# Mutational analysis of a nanobody designed against a bacterial Aha1-like domain

The starting design was a nanobody (VHH) modelled against the strands and nearby helices and loops of a bacterial Activator of Hsp90 ATPase homologue 1/2-like C-terminal domain-containing protein.

Target: MDELKITTEFDVPPEQVYKAWLSSKLHSEMTGVACEISGKVGGKFRAGDGYIEGVTVELEPNRRIVQKWRSKDFPADAPDSTVEILLFPIDDDGCLFQLFHTGLPAGDGDDYLEGWEEHYLEPMREFFGEFEY

Starting design: EVQLVESGGGLVQAGESLRLSCAASGSLEGALLLGWYRQPPGKQREGVAAIFDNEEIRYAESVKGRFAISKANAKNTVYLQMNSLRPEDTAVYYCKVFLGEKSYWGQGTQVTVSS

Co-folded model of the target and the binder:
């Protein structure tokens, strides 16, 4: 099994990132692809016409999101992976964002890291108005 | 609690180089973010360069290729090498560390680049 970690910052408070992650409308606007998200524990989600799907398993408001997660590129018999997001307030109105993705199919970590950067982090930086680094 | 002290600022002519240092009062191990930020005259503070705990380094587009951030863990110090300085780089430069779920800021060091 494989894993990855992403750490970055956004120029908005954690509650904005939390709400956007769990909202069908905001998540779709943020990523530029259609997303359907229940936004509650036990709720299912789908993105990119089912390329990504899973279920939300833990929530701590404005601080933590844990989701079971798979893509259509997972082997059919592979278990779902786990995505854990941690949000920390920094400064007056910023957010430090961490994403841990564990239980990925062996050897796929670098590919999924590139996918997170291209399809999530770059759009999220534009969406939230982060300082360009 | 961590205290940060910046040094290395000053007045230079366009095209010259400066190296900024940010000395921390304690260990920087476990920091999620080590970064340099600047506040130009009359403007809001903006990001310049950052090292994250996954070792990813990011630069503002305006400084890519000219500035380099680095760290020396043994010295609890973060550096910013600033080459090919321009008048628009004039600002107070601050270091920031995010450690133990808290942001720590230095007091800042003035960099002034004359044409």
């Amino acid at each position: 099994m494989d894993e990855l970690k992403i750490t970055t910052e956004f120029d908005v408070p954690p509650e904005q990132v939390y709400k956007a992650w769990l909202s069908s409308k905001l998540h779709s606007e943020m990523t530029g692809v259609a997303c359907e998200i229940s936004g509650k524990v036990g709720g299912k989600f789908r993105a990119g016409d089912g390329y990504i799907e899973g279920v939300t398993v833990e929530l701590e408001p404005n601080r933590r999101i844990v989701q079971k997660w798979r893509s259509k590129d997972f082997p059919a018999d592979a278990p779902d992976s786990t995505v854990e997001i941690l949000l920390f307030p920094i400064d007056d109105d910023g957010c430090l964002f961490q994403l841990f993705h564990t239980g990925l199919p062996a050897g796929d970590g670098d590919d999924y890291l590139e996918g997170w950067e291209e399809h999530y982090l770059e759009p999220m930086r534009e969406f939230f108005g982060e300082f360009e680094y | 609690e961590v205290q940060l002290v910046e040094s290395g600022g000053g007045l230079v002519q366009a095209g010259e180089s400066l190296r900024l240092s940010c000395a921390a009062s304690g260990s920087l191990e476990g920091a999620l973010l080590l970064g340099w930020y600047r506040q130009p005259p009359g403007k809001q503070r903006e990001g310049v360069a950052a090292i994250f705990d996954n070792e990813e380094i990011r630069y503002a587009e305006s400084v890519k290729g000219r500035f380099a951030i680095s760290k020396a863990n043994a010295k609890n110090t973060v550096y910013l090498q600033m080459n090919s300085l321009r008048p628009e780089d004039t600002a107070v430069y601050y270091c920031k560390v995010f450690l133990g779920e808290k942001s720590y800021w230095g007091q800042g060091t003035q960099v002034t680049v004359s044409s």

Numbering is sequential along each chain and follows no antibody scheme. The binder's L32 and L33 (CDR1) and F98 (CDR3) together covered a largely hydrophobic patch at target F88, I90 and L96, while F52 (CDR2) lay across target T7 and T8. Binder D53, K96 and E101 formed salt bridges with target K5, E9/D91 and R63, respectively. Binder E56 and R58 sat near like charges, the target's E117 and R125.

All structures and binding outcomes here were computed, and none was tested experimentally. Each mutant was built from, and compared with, the incumbent, meaning the best design up to that point.

## 1. Positions 50, 52 and 103

A50->V, F52->I and S103->D were together predicted to weaken binding greatly, and no reliable pose emerged. A50 had rested against target Y133, F52 had covered target T7 and T8, and S103 had hydrogen-bonded to target D91. Losing the flat ring or placing an acid beside D91 could have been responsible. The starting design remained the incumbent.

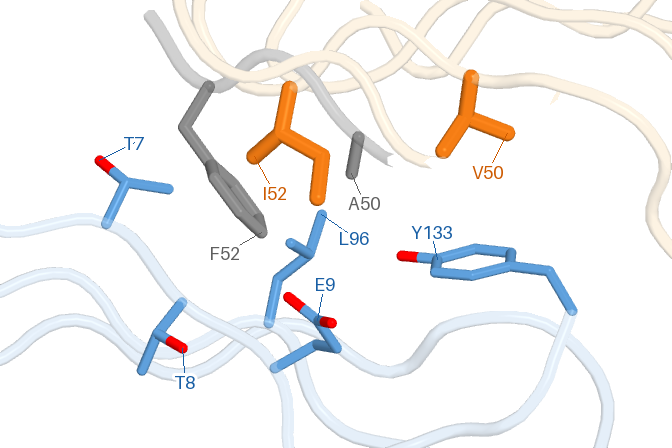
F52->I and A50->V near target T7, T8, E9 and Y133, with old side chains gray, new ones orange and target residues blue. Here and below, any dashes link polar atoms that lie close in one sampled model; a bond that most other predictions lack is treated as absent in the text.

## 2. Positions 54, 56 and 103

N54->Q, E56->T and S103->A were predicted to strengthen binding, and this mutant became the incumbent. Binder positions 54 and 103 gave up hydrogen bonds to the target's K5 backbone and D91, while T56 removed a negative charge near target E117. Binder F52 and K96 gained packing on target E9 and I90, although L32, L33 and D53 lost some contacts. Relief of repulsion may have outweighed the losses, but no mutation was tested alone.

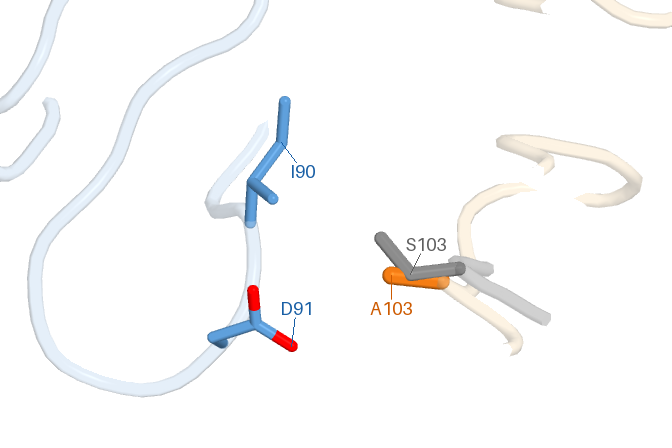
S103->A beside target I90 and D91.

## 3. Positions 32, 96 and 98

A large predicted weakening of binding followed L32->N, K96->V and F98->I, with no dependable placement of the nanobody. Binder L32 had contacted target L96 and Q98, K96 had paired with target E9, and F98 had spanned target F88, I90 and L96. The mutations probably eroded both hydrophobic coverage and charge pairing.

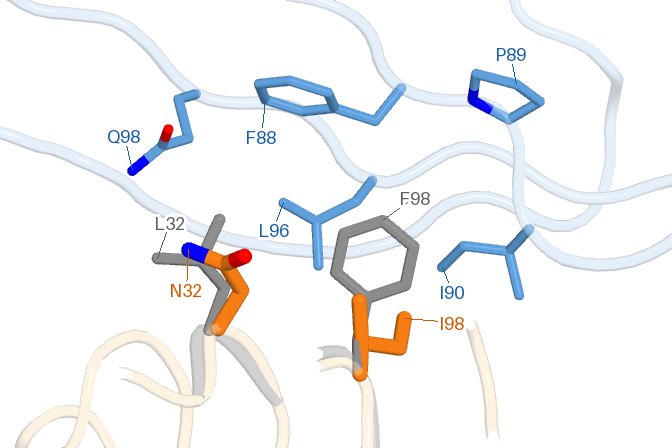
F98->I and L32->N laid onto the earlier pose, near target F88, I90, L96 and Q98.

## 4. Positions 52 and 103

F52->Y with A103->F was predicted to weaken binding sharply. Y52 kept the old ring's contacts, reached target L96 and hydrogen-bonded to target E9 and Y133. F103 pressed against target I90 and D91, which alanine had only grazed, while binder K96 lost its hold on I90. The richer contacts did not explain the result, though burying a hydroxyl or crowding D91 may have carried a cost.

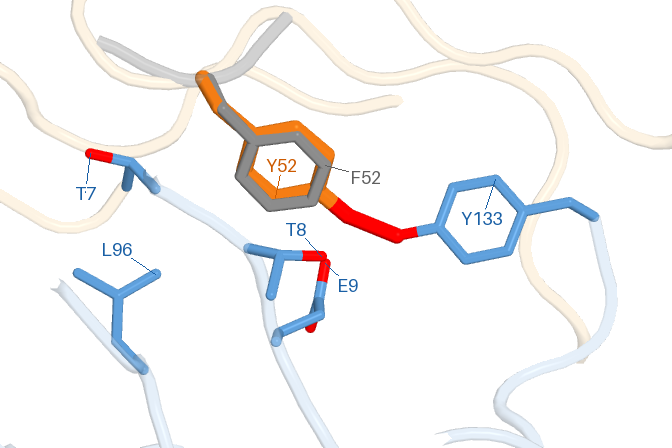
F52->Y among target T7, T8, E9, L96 and Y133.

## 5. Positions 52 and 53

The CDR2 pair F52->N and D53->H left predicted binding much weaker and the pose uncertain. Asparagine offers little of the surface that F52 had laid on target T7, T8 and E9, and histidine lacks the negative charge that had paired D53 with target K5. Either loss could have loosened the loop.

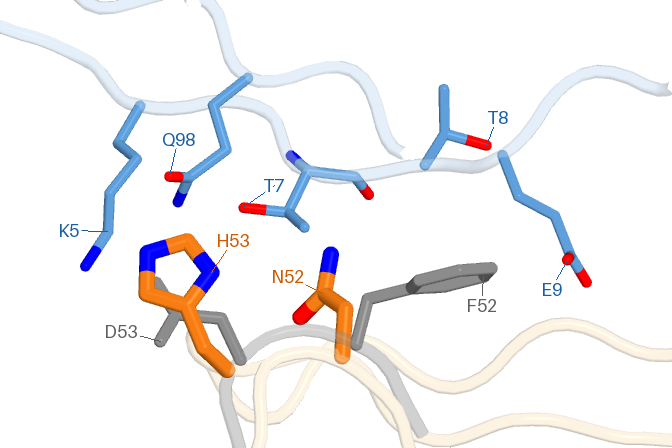
F52->N and D53->H laid onto the earlier pose, near target K5, T7, T8 and E9.

## 6. Positions 33 and 98

Combining L33->M and F98->I was predicted to weaken binding severely, and the complex could not be modelled with confidence. Binder L33 had only brushed the target, whereas F98 had covered target F88, I90 and L96. The smaller, branched isoleucine was therefore the likelier cause, although methionine could have contributed.

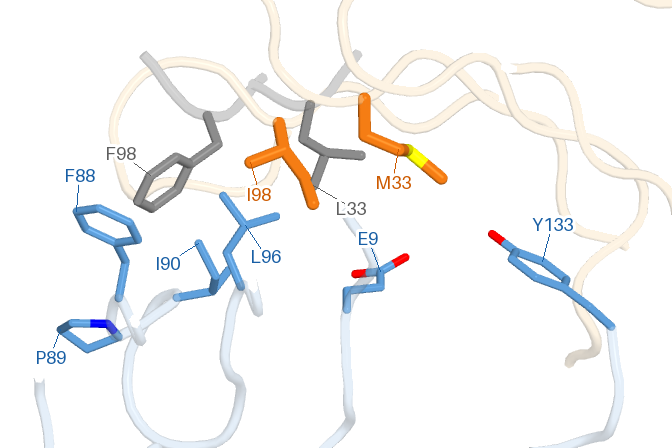
F98->I and L33->M near target E9, F88, I90 and L96.

## 7. Positions 32 and 101

L32->I and E101->D, both conservative, were predicted to weaken binding considerably. I32 still met target L96 but lost Q98. D101 no longer bridged to target R63 and scarcely reached F88, suggesting that the correct charge was insufficient without glutamate's length. Binder D53 regained a hydrogen bond to target T7, which did not compensate.

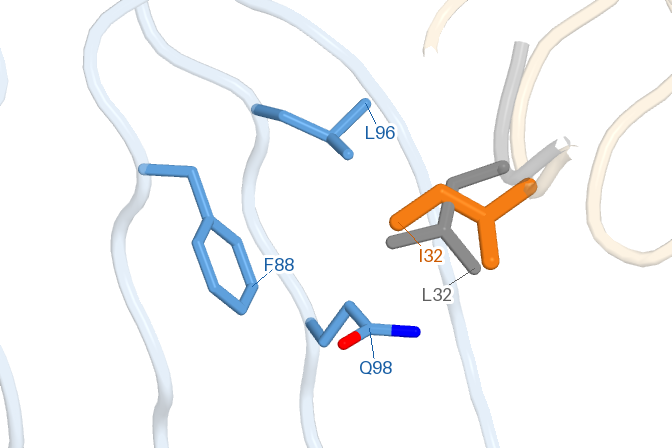
L32->I beside target F88, L96 and Q98.

## 8. Positions 52 and 55

With F52->I and E55->Y, predicted binding weakened greatly and no convincing pose remained. Binder E55 had made no lasting target contact, so suspicion fell on the loss of the ring over target T7, T8 and E9. An effect of tyrosine on CDR2 itself could not be excluded.

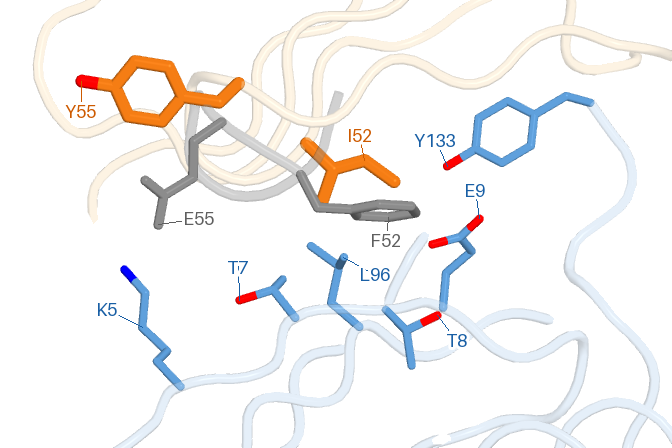
F52->I and E55->Y near target K5, T7, T8 and E9.

## 9. Positions 33, 52 and 53

L33->Y, F52->A and D53->S produced a steep predicted weakening of binding, without a trustworthy pose. The smaller CDR2 side chains presumably surrendered the packing on target T7, T8 and E9 and the salt bridge to target K5. Added bulk at the lightly engaged binder position 33 offered no rescue.

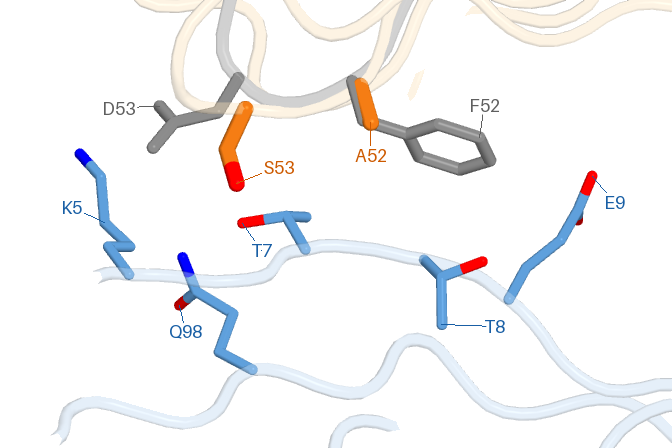
F52->A and D53->S laid onto the earlier pose, near target K5, T7, T8 and E9.

## 10. Positions 28 and 29

The CDR1 mutations L28->I and E29->S were predicted to strengthen binding, and both were carried into a new incumbent. Neither position held a steady target contact before or after, but nearby binder L33 recovered its packing on target L96. The benefit was probably indirect, perhaps arising from loop shape or from removing a negative charge opposite an acidic target.

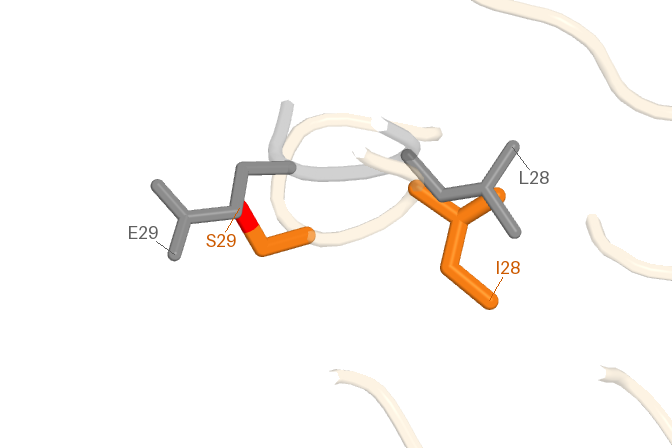
L28->I and E29->S, with no target residue close enough to be drawn.

## 11. Positions 33, 52 and 101

Binding was predicted to be far weaker after L33->W, F52->D and E101->D, and the pose became unreliable. Tryptophan may have been too large for leucine's place against target L96. D52 substituted an acid for a ring that had touched target E9 and Y133, and D101 shortened the partner of target R63.

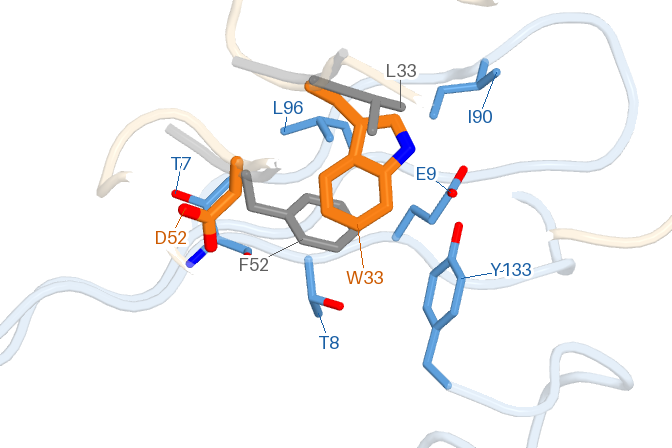
L33->W and F52->D laid onto the earlier pose, near target T7, E9, L96 and Y133.

## 12. Positions 59 and 98

Y59->S plus F98->G was predicted to weaken binding substantially. Binder position 59 skimmed target E132 and Y133 with either residue. G98, however, abandoned target F88 and L96 and only grazed I90, which probably left the hydrophobic patch underfilled. Gains elsewhere, including a salt bridge from binder K96 to target D91, did not offset this.

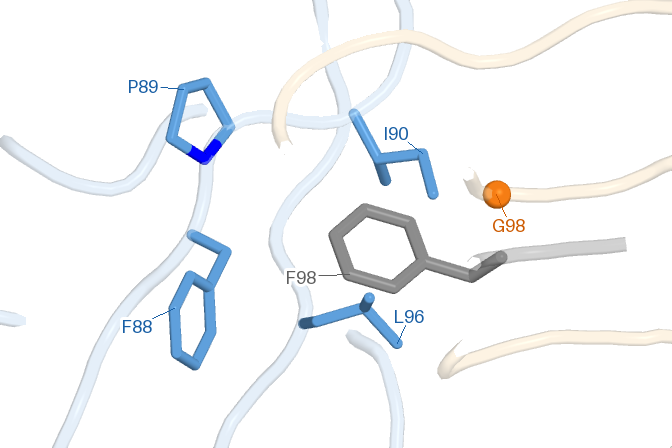
F98->G opposite target F88, P89, I90 and L96.

## 13. Positions 52 and 53

Introducing F52->L and D53->L greatly weakened predicted binding and shifted the pose. The leucines left the target's K5–E9 stretch, with L52 settling on target L96 and L53 on target F88, L96 and Q98. Binder L32 and L33 both lost contact with L96. The original ring and salt bridge apparently helped to hold the nanobody in register.

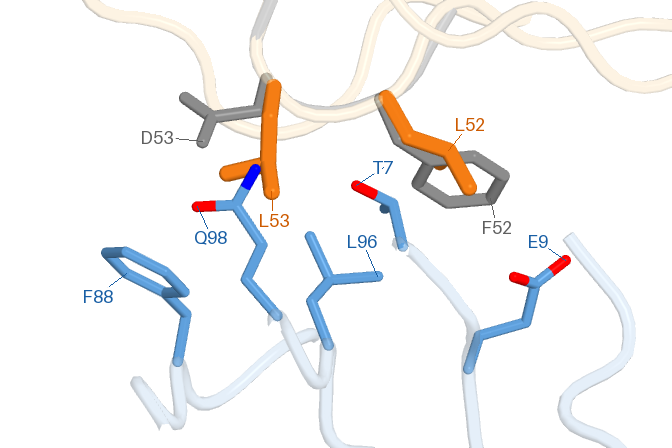
F52->L and D53->L near target T7, F88, L96 and Q98, with the old binder laid onto the new pose.

## 14. Positions 53, 58 and 101

D53->E, R58->W and E101->F were predicted to weaken binding drastically, leaving no well-defined complex. In the incumbent, these binder positions had formed salt bridges with target K5, E117 and R63, respectively. The aromatic replacements could not pair charges, and the longer E53 may have fitted K5 less well.

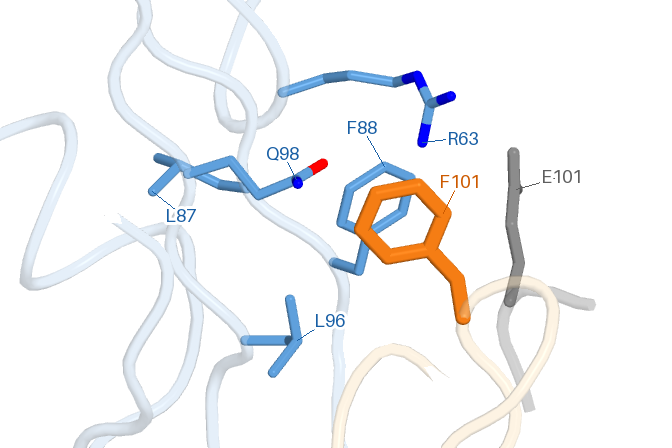
E101->F laid onto the earlier pose, near target R63, F88 and Q98.

## 15. Positions 96 and 98

For K96->R with F98->Y, the prediction was much weaker binding. Binder R96 kept the salt bridge to target E9 and added one to D91, while Y98 retained the hydrophobic contacts and hydrogen-bonded to the target's P89 backbone. Binder L33 lost its packing on target L96, possibly through crowding, but the contacts did not account for so large a decline.

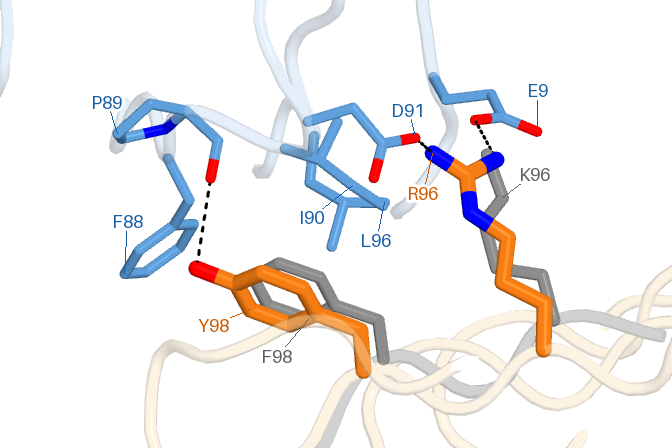
F98->Y and K96->R among target E9, F88, P89, I90, D91 and L96.

## 16. Positions 32 and 33

L32->I and L33->M preserved hydrophobicity in CDR1 but were predicted to weaken binding markedly. I32 still contacted target L96 and Q98, whereas M33 only brushed target E9 and L96. Binder D53 gained a hydrogen bond to target T7. These modest changes explained little, although leucine's shape may have suited this surface better.

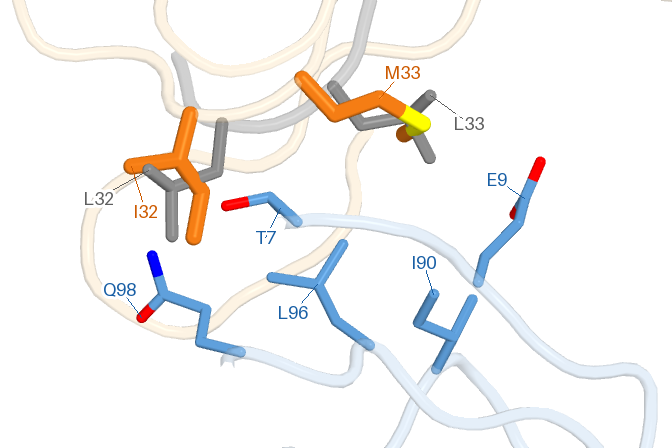
L32->I and L33->M near target E9, L96 and Q98.

## 17. Positions 33, 58 and 59

Predicted binding was greatly weakened by L33->I, R58->L and Y59->R, and the nanobody moved on the target. I33 touched target E9 as well as L96, and R59 stayed peripheral. L58 kept contact with target Y133 but lost arginine's salt bridge to E117 and its packing on R125. That pairing may have been worth more than relief from the like charge of R125.

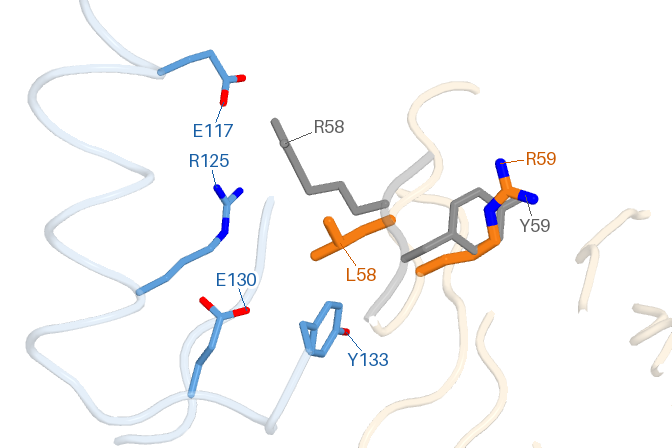
R58->L and Y59->R near target E117, R125 and Y133.

## 18. Positions 52 and 101

F52->I together with E101->D was predicted to weaken binding heavily, and no credible pose was obtained. Binder F52 had covered target T7, T8, E9 and Y133, and E101 had engaged target R63 and F88. The smaller replacements probably undermined separate anchors at once. The incumbent was retained.

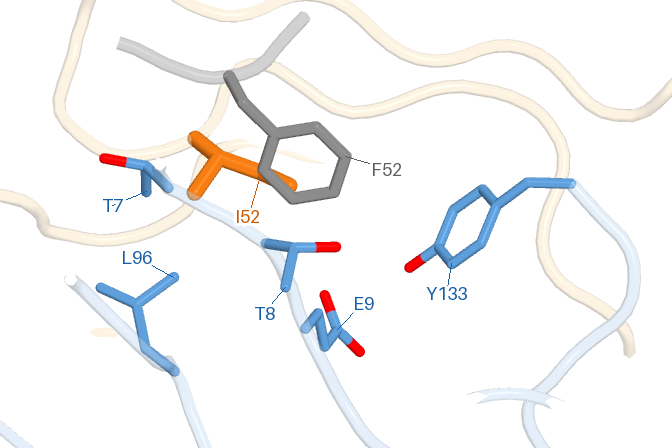
F52->I near target T7, T8, E9 and Y133.

## Final design and interface requirements

The best design was mutant 10, which carried L28->I, E29->S, N54->Q, E56->T and S103->A. Its interface was modelled with confidence, and it was predicted to bind much more strongly than the starting design.

Final design: EVQLVESGGGLVQAGESLRLSCAASGSISGALLLGWYRQPPGKQREGVAAIFDQETIRYAESVKGRFAISKANAKNTVYLQMNSLRPEDTAVYYCKVFLGEKAYWGQGTQVTVSS

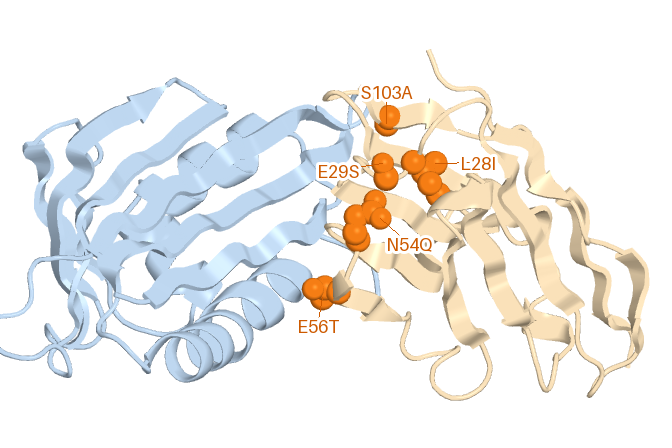
The whole final complex, with the target pale blue, the binder pale orange and side chains that differ from the start as orange spheres.

Because every mutant combined mutations, preferences at single positions remained inferences. The predictions favored phenylalanine at binder position 52, over target T7–E9 and Y133, and at 98, over target F88, I90 and L96. Leucines at binder positions 32 and 33 completed the cover of target L96.

Around this core, the predictions favored charges of matching sign and reach: binder D53 for target K5, R58 for E117, K96 for E9 and E101 for R63. The framework's Y37 and W105, never varied, hydrogen-bonded to target E9 and D91.

The predictions disfavored shrinking either phenylalanine, reshaping the leucines, shortening E101 or exchanging paired charges for hydrophobic groups. Even mutants that added hydrogen bonds through tyrosine fared much worse. Both predicted gains came from peripheral changes that included removing an unpaired glutamate while leaving the core side chains intact.